Researcher: The target is a PDZ domain-containing protein from Caenorhabditis, with this sequence: MSAEVCRTDEDKTLAEDDQNDSNSGNMDQRFERITVPIQMIKGKRFGLGIMLVHQRIIVCKVDDESLVSGILKVGDQITQINGDTVTDKEKCRKLLISNLHKKGKADVSLIRPKTNDAICTIMEEIQLNKKPSIMKEDLKK

The starting minibinder is: SSAAEAAAMAAELEEAVRRGEEEEGYELEIEQKMMQMYLNGELEEMERVMKKFPKFQKLKEEFLEMMRENQ

This is the structural model for those sequences.
């Protein structure tokens, strides 16, 4: 009918100004700590790239249809392999390769950014720490 | 054939190493390809491919040391 119909404003008491915000809660919600298994699957590429960013091991590449596809994400920080703390890429690679070879699997403990802000921050860090192509104009791929 | 398979693995390893020369983060892919060749008895071919890439000689040496430690 017409726009002149009076709208019934049901006066709901929405005067609760209480805030349950806590800085601790916001920090926890920005990141997730999980452990995920990576299984050795014959014929699949590993598909995982890692880099060191300010003493953190960061996943910088996850190939489609790989051992890590759907399990790891770009921006994940790897902290342990099978309970062993890893702080450098060499140890991380050794543990991944040896556990996949010996046991057929590796348990990866990681810190995953969850909020858009945390994700954007880590993506910028990844980009800043990539080496630019030395001959990008001459080596077009 | 076995010769064709060795050549294919060597080509895959070489491609992974070339990508690793241009981008960071390819070391695991290189190591997986070295592992593939090692387990298929192609250690000499693996070393021949890797010899072409001085940047990754340390990676190869660390891989071989790990395999020896596995006894």
């Amino acid at each position: 009918m017409s726009a002149e119909v009076c709208r019934t404003d049901e006066d709901k008491t929405l005067a609760e100004d209480d805030q349950n915000d806590s800085n601790s809660g916001n920090m926890d919600q920005r990141f997730e700590r999980i452990t995920v298994p990576i299984q050795m699957i014959k014929g699949k590429r590993f598909g995982l790239g890692i880099m060191l960013v300010h003493q953190r091991i960061i996943v910088c590449k996850v190939d489609d249809e790989s051992l890590v596809s759907g399990i790891l994400k770009v921006g994940d920080q790897i902290t342990q392999i099978n309970g062993d703390t890893v702080t450098d890429k060499e140890k991380c690679r050794k543990l991944l390769i040896s556990n996949l070879h010996k046991k057929g699997k590796a348990d990866v403990s990681l810190i995953r950014p969850k909020t858009n802000d945390a994700i954007c921050t880590i993506m910028e860090e990844i980009q800043l720490n990539k080496k630019p192509s030395i001959m990008k104009e001459d080596l077009k791929k | 054939s076995s010769a064709a398979e060795a050549a294919a693995m060597a080509a895959e390893l070489e491609e992974a190493v070339r990508r690793g020369e241009e981008e960071e983060g390819y070391e695991l892919e290189i190591e997986q390809k070295m592992m593939q060749m090692y387990l298929n008895g192609e250690l000499e071919e693996m070393e021949r491919v890797m010899k072409k890439f001085p940047k990754f000689q340390k990676l190869k040496e660390e891989f071989l040391e790990m395999m020896r430690e596995n006894q």

Modeller: All the structures and changes in binding described here are predictions, not measurements.

Researcher: The first step combines E24D, in a binder loop, with L39Y in helix 2. How does it fare?

Modeller: It is about level by the score, so the starting design remains the current lead. E24 only brushes target K131, while the shorter aspartate hydrogen-bonds to target S133. Tyrosine rests against target H101 as leucine does, and binder M35 gains contact with target I97. These additions bring no clear net benefit.

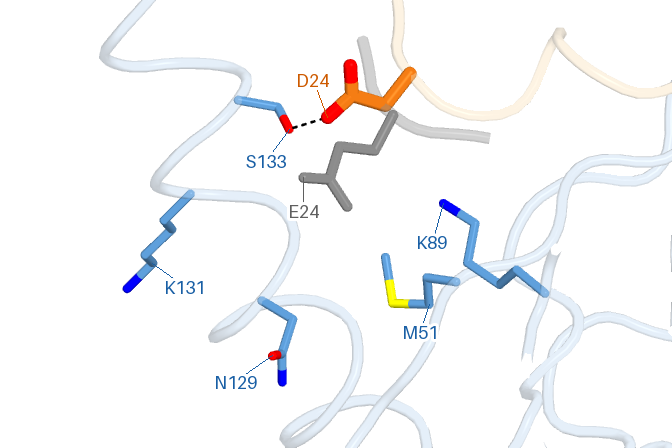
Binder E24D near target K131 and S133, with the old side chain gray, the new one orange and target residues blue. Dashes in these pictures mark polar contacts in a single prediction; only those that persist from model to model count as bonds in the text.

Researcher: What about E27K in helix 2 with E62Y in helix 4?

Modeller: That pair is inferior by the score. In the current lead, E27 lies against target R93, and E62 sits close to the like-charged target E90. The variant has no reliable pose, so its contacts are unknown. Placing lysine beside arginine may cost more than relieving the repulsion at 62 returns.

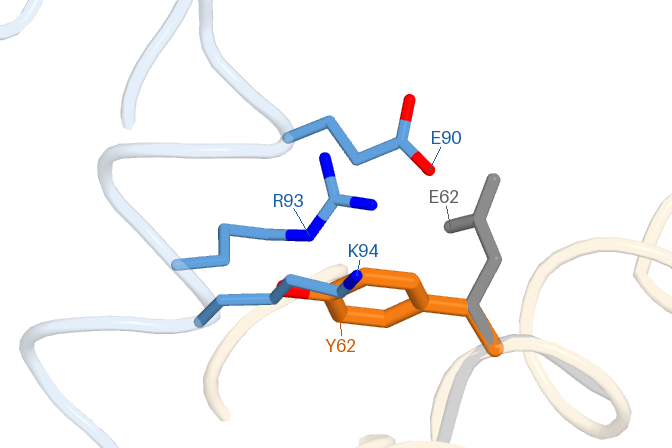
Binder E62Y, overlaid on the earlier pose, with target E90, R93 and K94.

Researcher: And E24K in the loop, together with L39F?

Modeller: By the score it is inferior, and the binder cannot be placed with confidence. Lysine puts a positive charge near target K131, a plausible penalty. Phenylalanine also changes the side chain facing target H101, so either substitution could be responsible.

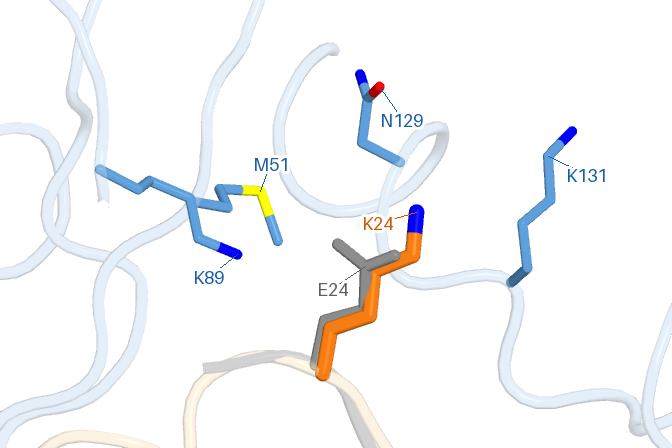
Binder E24K with target M51, K89, N129 and K131.

Researcher: What happens with E27R and E62Q?

Modeller: The result is inferior by the score, with no dependable pose. Glutamine would remove the charge beside target E90 while keeping a similar shape, but arginine at 27 would face target R93. As with E27K, repulsion there is a reasonable suspicion.

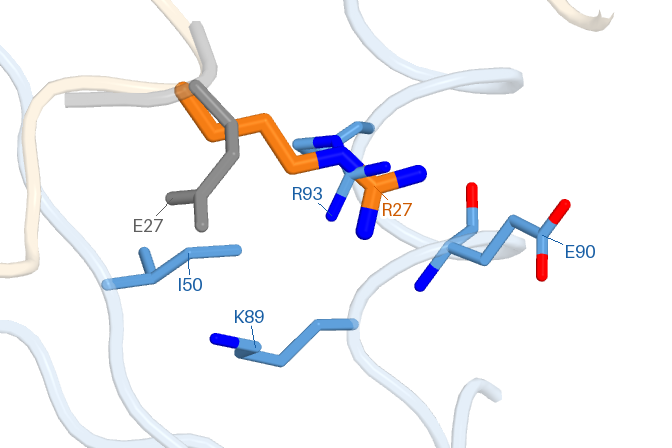
Binder E27R, overlaid on the earlier pose, with target K89, E90 and R93.

Researcher: How do L28K and E31T, both in helix 2, compare?

Modeller: They are inferior by the score. L28 nestles among target F46, L48, R93, L96 and I97, while E31 touches target I97 and forms a salt bridge with R93. The new arrangement is uncertain, but lysine would bring charge into a largely hydrophobic pocket, and threonine cannot make that bridge.

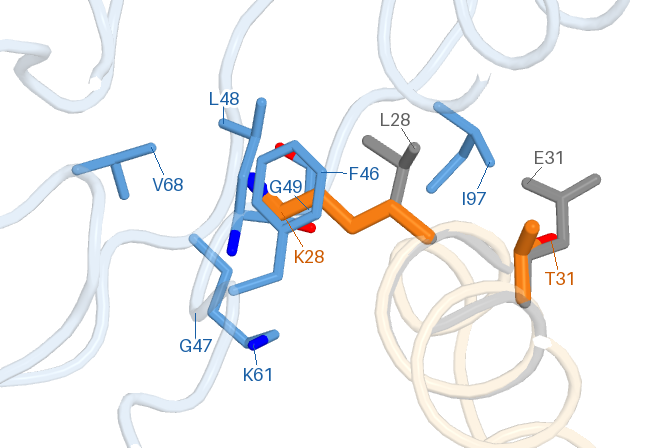
Binder L28K and E31T, overlaid on the earlier pose, with target F46, L48 and I97.

Researcher: Suppose E31Q comes with E62R.

Modeller: That design is inferior by the score, and its placement is unresolved. Glutamine gives up the charge that pairs with target R93. Arginine at 62 might seem a good partner for target E90, but the same target helix also carries R93 and K94, which could repel it.

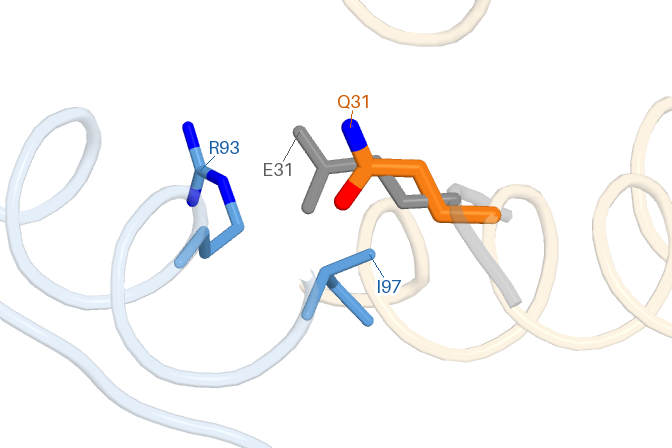
Binder E31Q with target R93 and I97.

Researcher: Next is E29Y in helix 2, with E62H.

Modeller: The score rates it inferior. E29 forms a salt bridge with target R45 and a hydrogen bond to the backbone of target G47. Tyrosine would lose the charge pairing and add bulk at that loop. Without a trustworthy pose, any benefit from histidine near target E90 stays unknown.

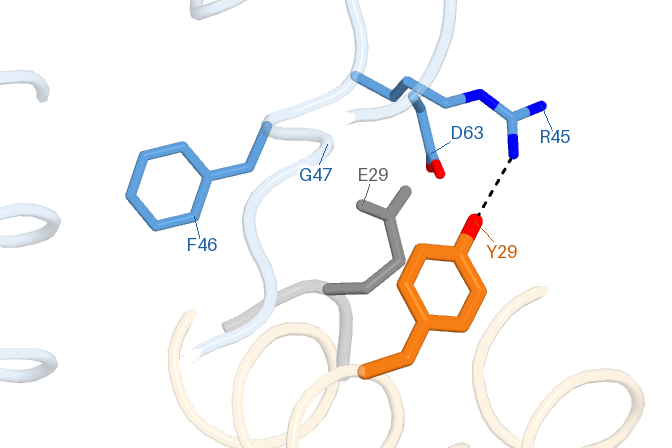
Binder E29Y with target R45, F46 and G47.

Researcher: What do E27K and E29K do together?

Modeller: They make the design inferior by the score, with no convincing pose. Each glutamate lies against a target arginine, E27 at R93 and E29 at R45. Reversing both charges probably turns attraction into repulsion on either side of binder L28.

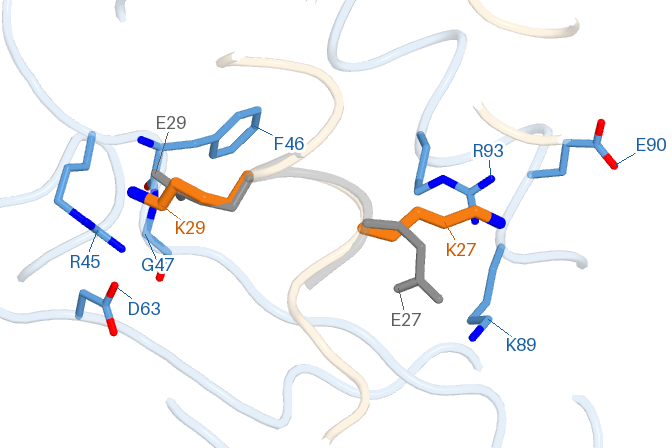
Binder E29K and E27K, overlaid on the earlier pose, with target R45 and R93.

Researcher: And the neighbouring substitutions E27A and L28F?

Modeller: These are inferior by the score, and their contacts cannot be assigned. Alanine would offer target R93 less surface and no charge. Phenylalanine keeps 28 hydrophobic, but its rigid ring may fit poorly where leucine meets target F46 and L48. The pair cannot separate these explanations.

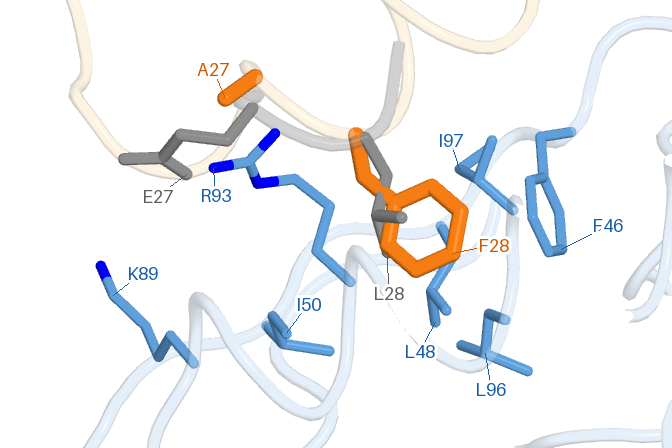
Binder L28F and E27A with target F46, L48, R93, L96 and I97.

Researcher: What of G25R in the loop, with E29Q?

Modeller: Inferior by the score, so the starting design is still the current lead. G25 grazes target L48 and G49, where arginine might crowd the surface or restrict the binder loop. Glutamine at 29 would forfeit the salt bridge to target R45. No reliable pose supports either inference.

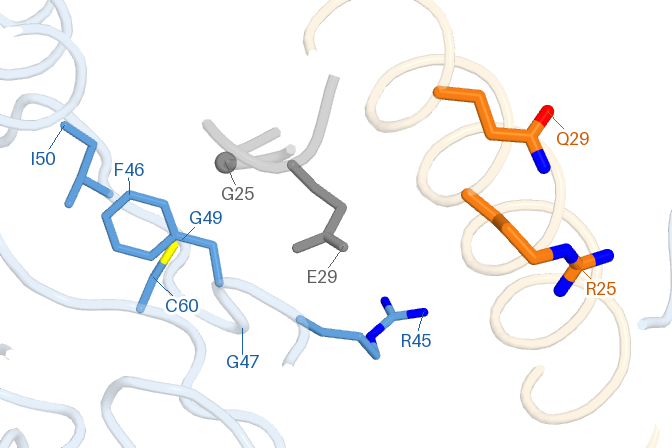
Binder E29Q and G25R, overlaid on the earlier pose, with target R45, G47 and G49.

Researcher: How about E22Q in helix 1, with E24D?

Modeller: This pair is superior by the score and becomes the current lead, carrying both substitutions forward. E22 has no steady target contact, whereas glutamine lightly touches target S133. Aspartate at 24 keeps a faint contact with target K131 and adds one with S133. Such marginal contacts do not really explain the gain.

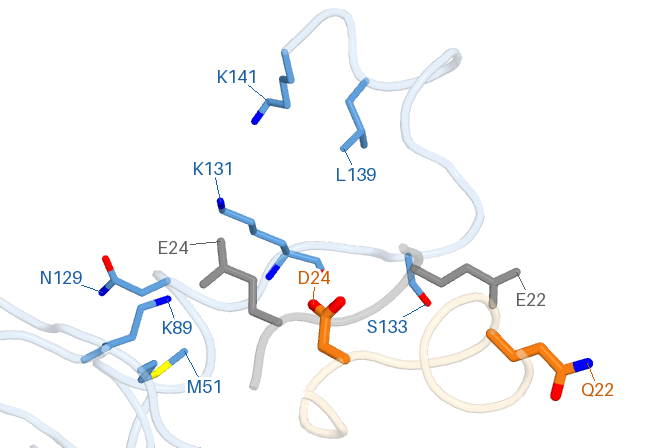
Binder E24D and E22Q with target N129, K131 and S133.

Researcher: On that background, what comes of L39Y with L59I in helix 4?

Modeller: It is inferior by the score, and neither is kept. Tyrosine retains the packing against target H101 and adds hydrogen bonds to its side chain and backbone. Binder M66 and M67 gain contacts with target I97 and H101, respectively, while position 59 loses a slight touch on target R93. The contacts leave the decline unexplained, a reminder that a busier interface need not improve predicted binding.

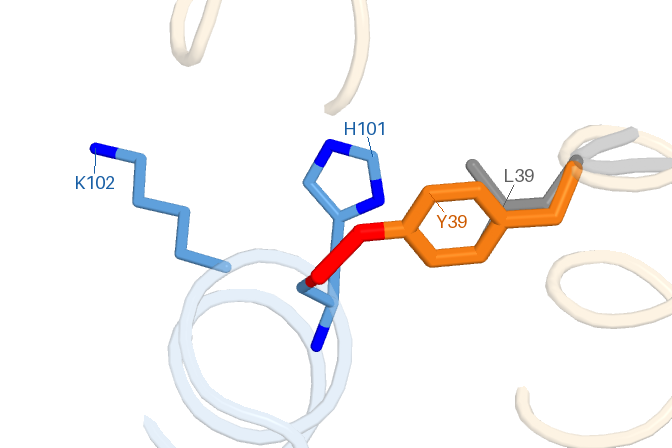
Binder L39Y with target H101 and K102, the old binder overlaid on the new pose.

Researcher: What follows from D24Q and L28W?

Modeller: The variant is far inferior by the score and cannot be positioned reliably. D24 only skims target K131 and S133, whereas L28 occupies the hydrophobic pocket. An oversized tryptophan is the likelier cause, consistent with the L28F step, though it is not isolated.

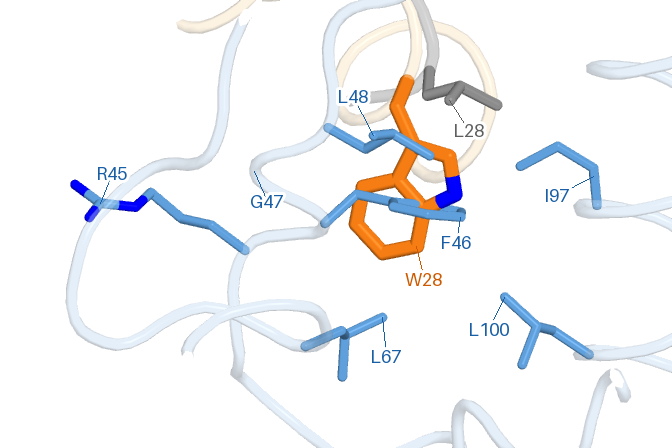
Binder L28W, overlaid on the earlier pose, with target F46, L48, I97 and L100.

Researcher: And E31N with M35L, both in helix 2?

Modeller: The score is essentially unchanged, and the current lead stays. Asparagine keeps contact with target I97 but loses the salt bridge to R93, while leucine takes methionine's place against target H101. Binder Q32 gains packing with target F46, and binder M66 with target I97. The bridge therefore seems dispensable here, perhaps because other contacts compensate.

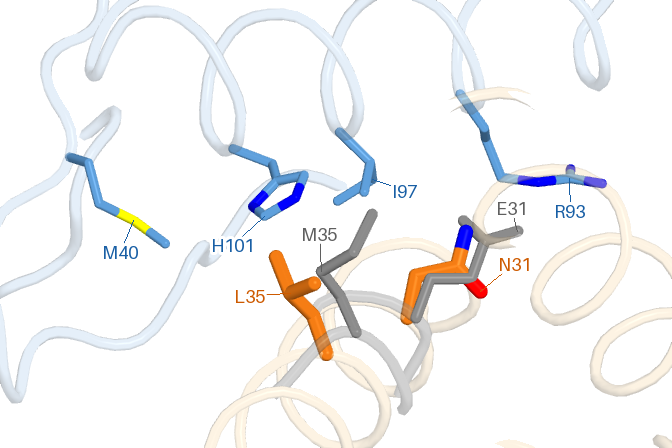
Binder E31N and M35L with target M40, R93, I97 and H101.

Researcher: How does E23Y in the loop fare with E69V in helix 4?

Modeller: By the score it is far inferior, with no credible pose. E23 lightly contacts target K61 and S133, and E69 forms a salt bridge with target K94. Both substitutions remove an acid near a lysine, so lost electrostatic attraction may contribute.

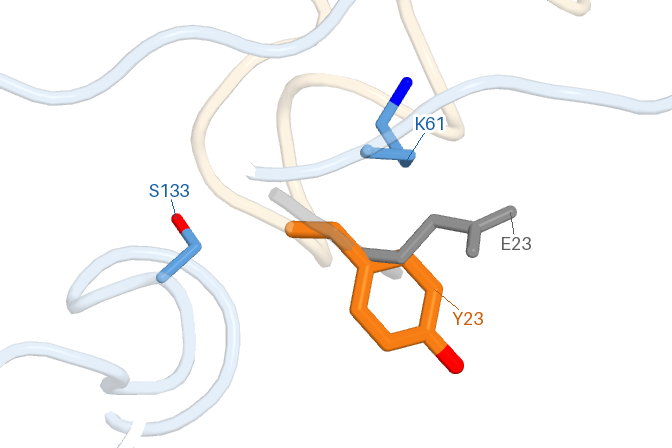
Binder E23Y with target K61 and S133.

Researcher: What about G25N with M35S?

Modeller: That is inferior by the score, by a wide margin, and the new contacts are uncertain. G25 skirts target L48, G49 and K61, and glycine may permit a turn that asparagine, like arginine earlier, disfavors. Serine at 35 would offer target H101 much less nonpolar surface than methionine or leucine.

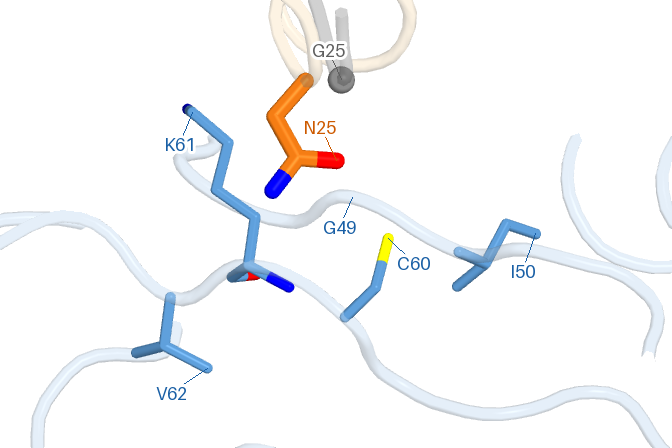
Binder G25N, overlaid on the earlier pose, with target G49, I50 and K61.

Researcher: Suppose the loop takes E23L and D24K.

Modeller: The score puts it far inferior, and no dependable pose emerges. The original acids lie loosely against target K61, K131 and S133. Removing one charge and reversing the other probably suits those lysines poorly, echoing the E24K step.

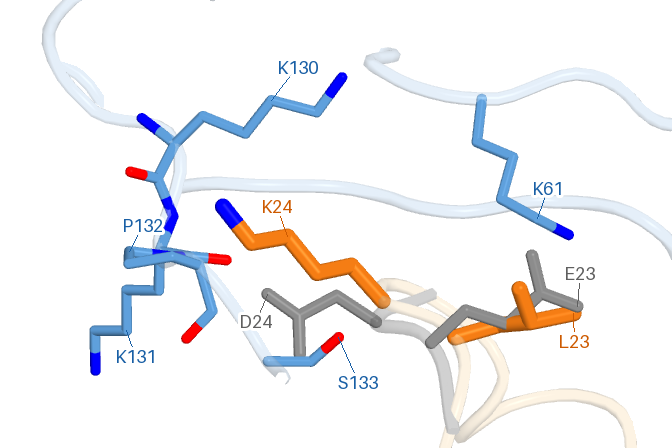
Binder D24K and E23L, overlaid on the earlier pose, with target K61, K131 and S133.

Researcher: What happens with L28R and E31A?

Modeller: They are far inferior by the score, leaving the binder's placement in doubt. Arginine would bring positive charge into the hydrophobic pocket beside target R93, just as alanine removes a salt bridge to that residue. Since the E31N step tolerates losing the bridge, suspicion falls mainly on 28.

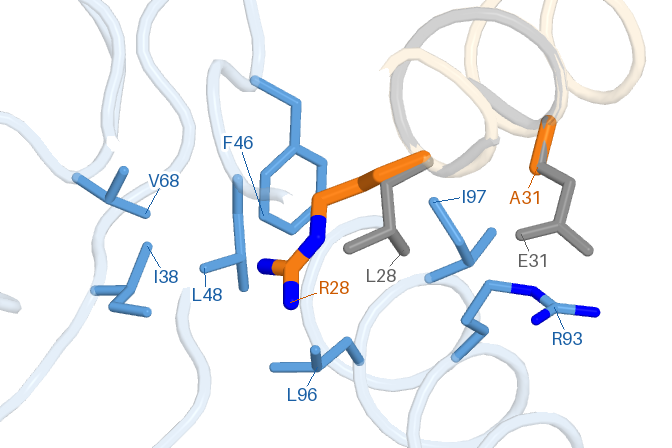
Binder L28R and E31A, overlaid on the earlier pose, with target F46, L48, R93 and I97.

Researcher: And D24E in the loop, with Q32Y in helix 2?

Modeller: This pair is far superior by the score and becomes the current lead. Q32 only grazes its surroundings, but tyrosine packs among target M40, F46, L67, I97 and L100 and hydrogen-bonds to the backbone of target I41. Binder E29 also gains contact with target F46, and binder M35 with target M40 and L100. Position 24 returns to glutamate and loses its faint contacts. Tyrosine is the likely driver, with a ring suited to the hydrophobic hollow and a hydroxyl suited to its polar edge, although no variant tests it alone.

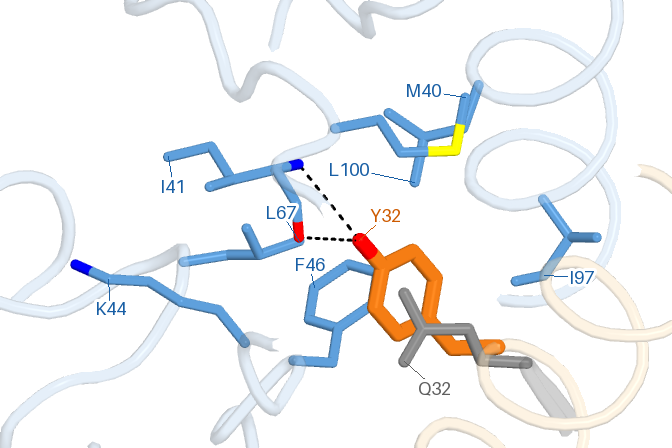
Binder Q32Y with target M40, I41, F46, L67, I97 and L100.

Researcher: Which design is best overall?

Modeller: The current lead, which is far superior to the start by the score and has a confidently predicted interface. With position 24 restored, it differs only by E22Q and Q32Y: SSAAEAAAMAAELEEAVRRGEQEEGYELEIEYKMMQMYLNGELEEMERVMKKFPKFQKLKEEFLEMMRENQ

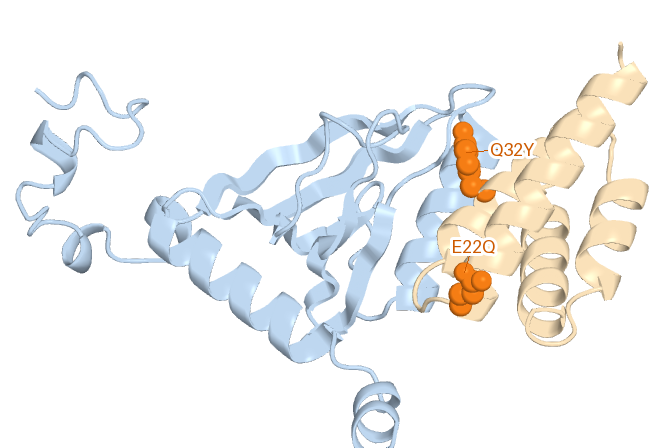
The final complex, with the target pale blue, the binder pale orange and the E22Q and Q32Y side chains as orange spheres.

Researcher: What does this target want from a binder?

Modeller: The predictions favor a hydrophobic face on helix 2. Leucine at 28 fits among target F46, L48, L96 and I97, and tyrosine at 32 fills the adjoining hollow while reaching the target backbone. Binder M35 and L39 extend that surface over target M40 and H101. From helix 4, binder F63, M66 and M67 cover the target helix around I97 and H101, and binder N70 hydrogen-bonds to target S98 and H101, though these helix 4 positions are never varied.

Around that core, the predictions favor acids facing the target's basic residues, especially binder E27 near R93 and binder E29 near R45. Binder E31 also pairs with target R93 but appears more replaceable. They disfavor charged or aromatic residues at binder position 28, positive charge at 24, 27 or 29, replacing G25, shrinking M35 to serine, and trading the acids at 23 and 69 for hydrophobic side chains. Every step changes two residues, so each preference for a single position remains an inference.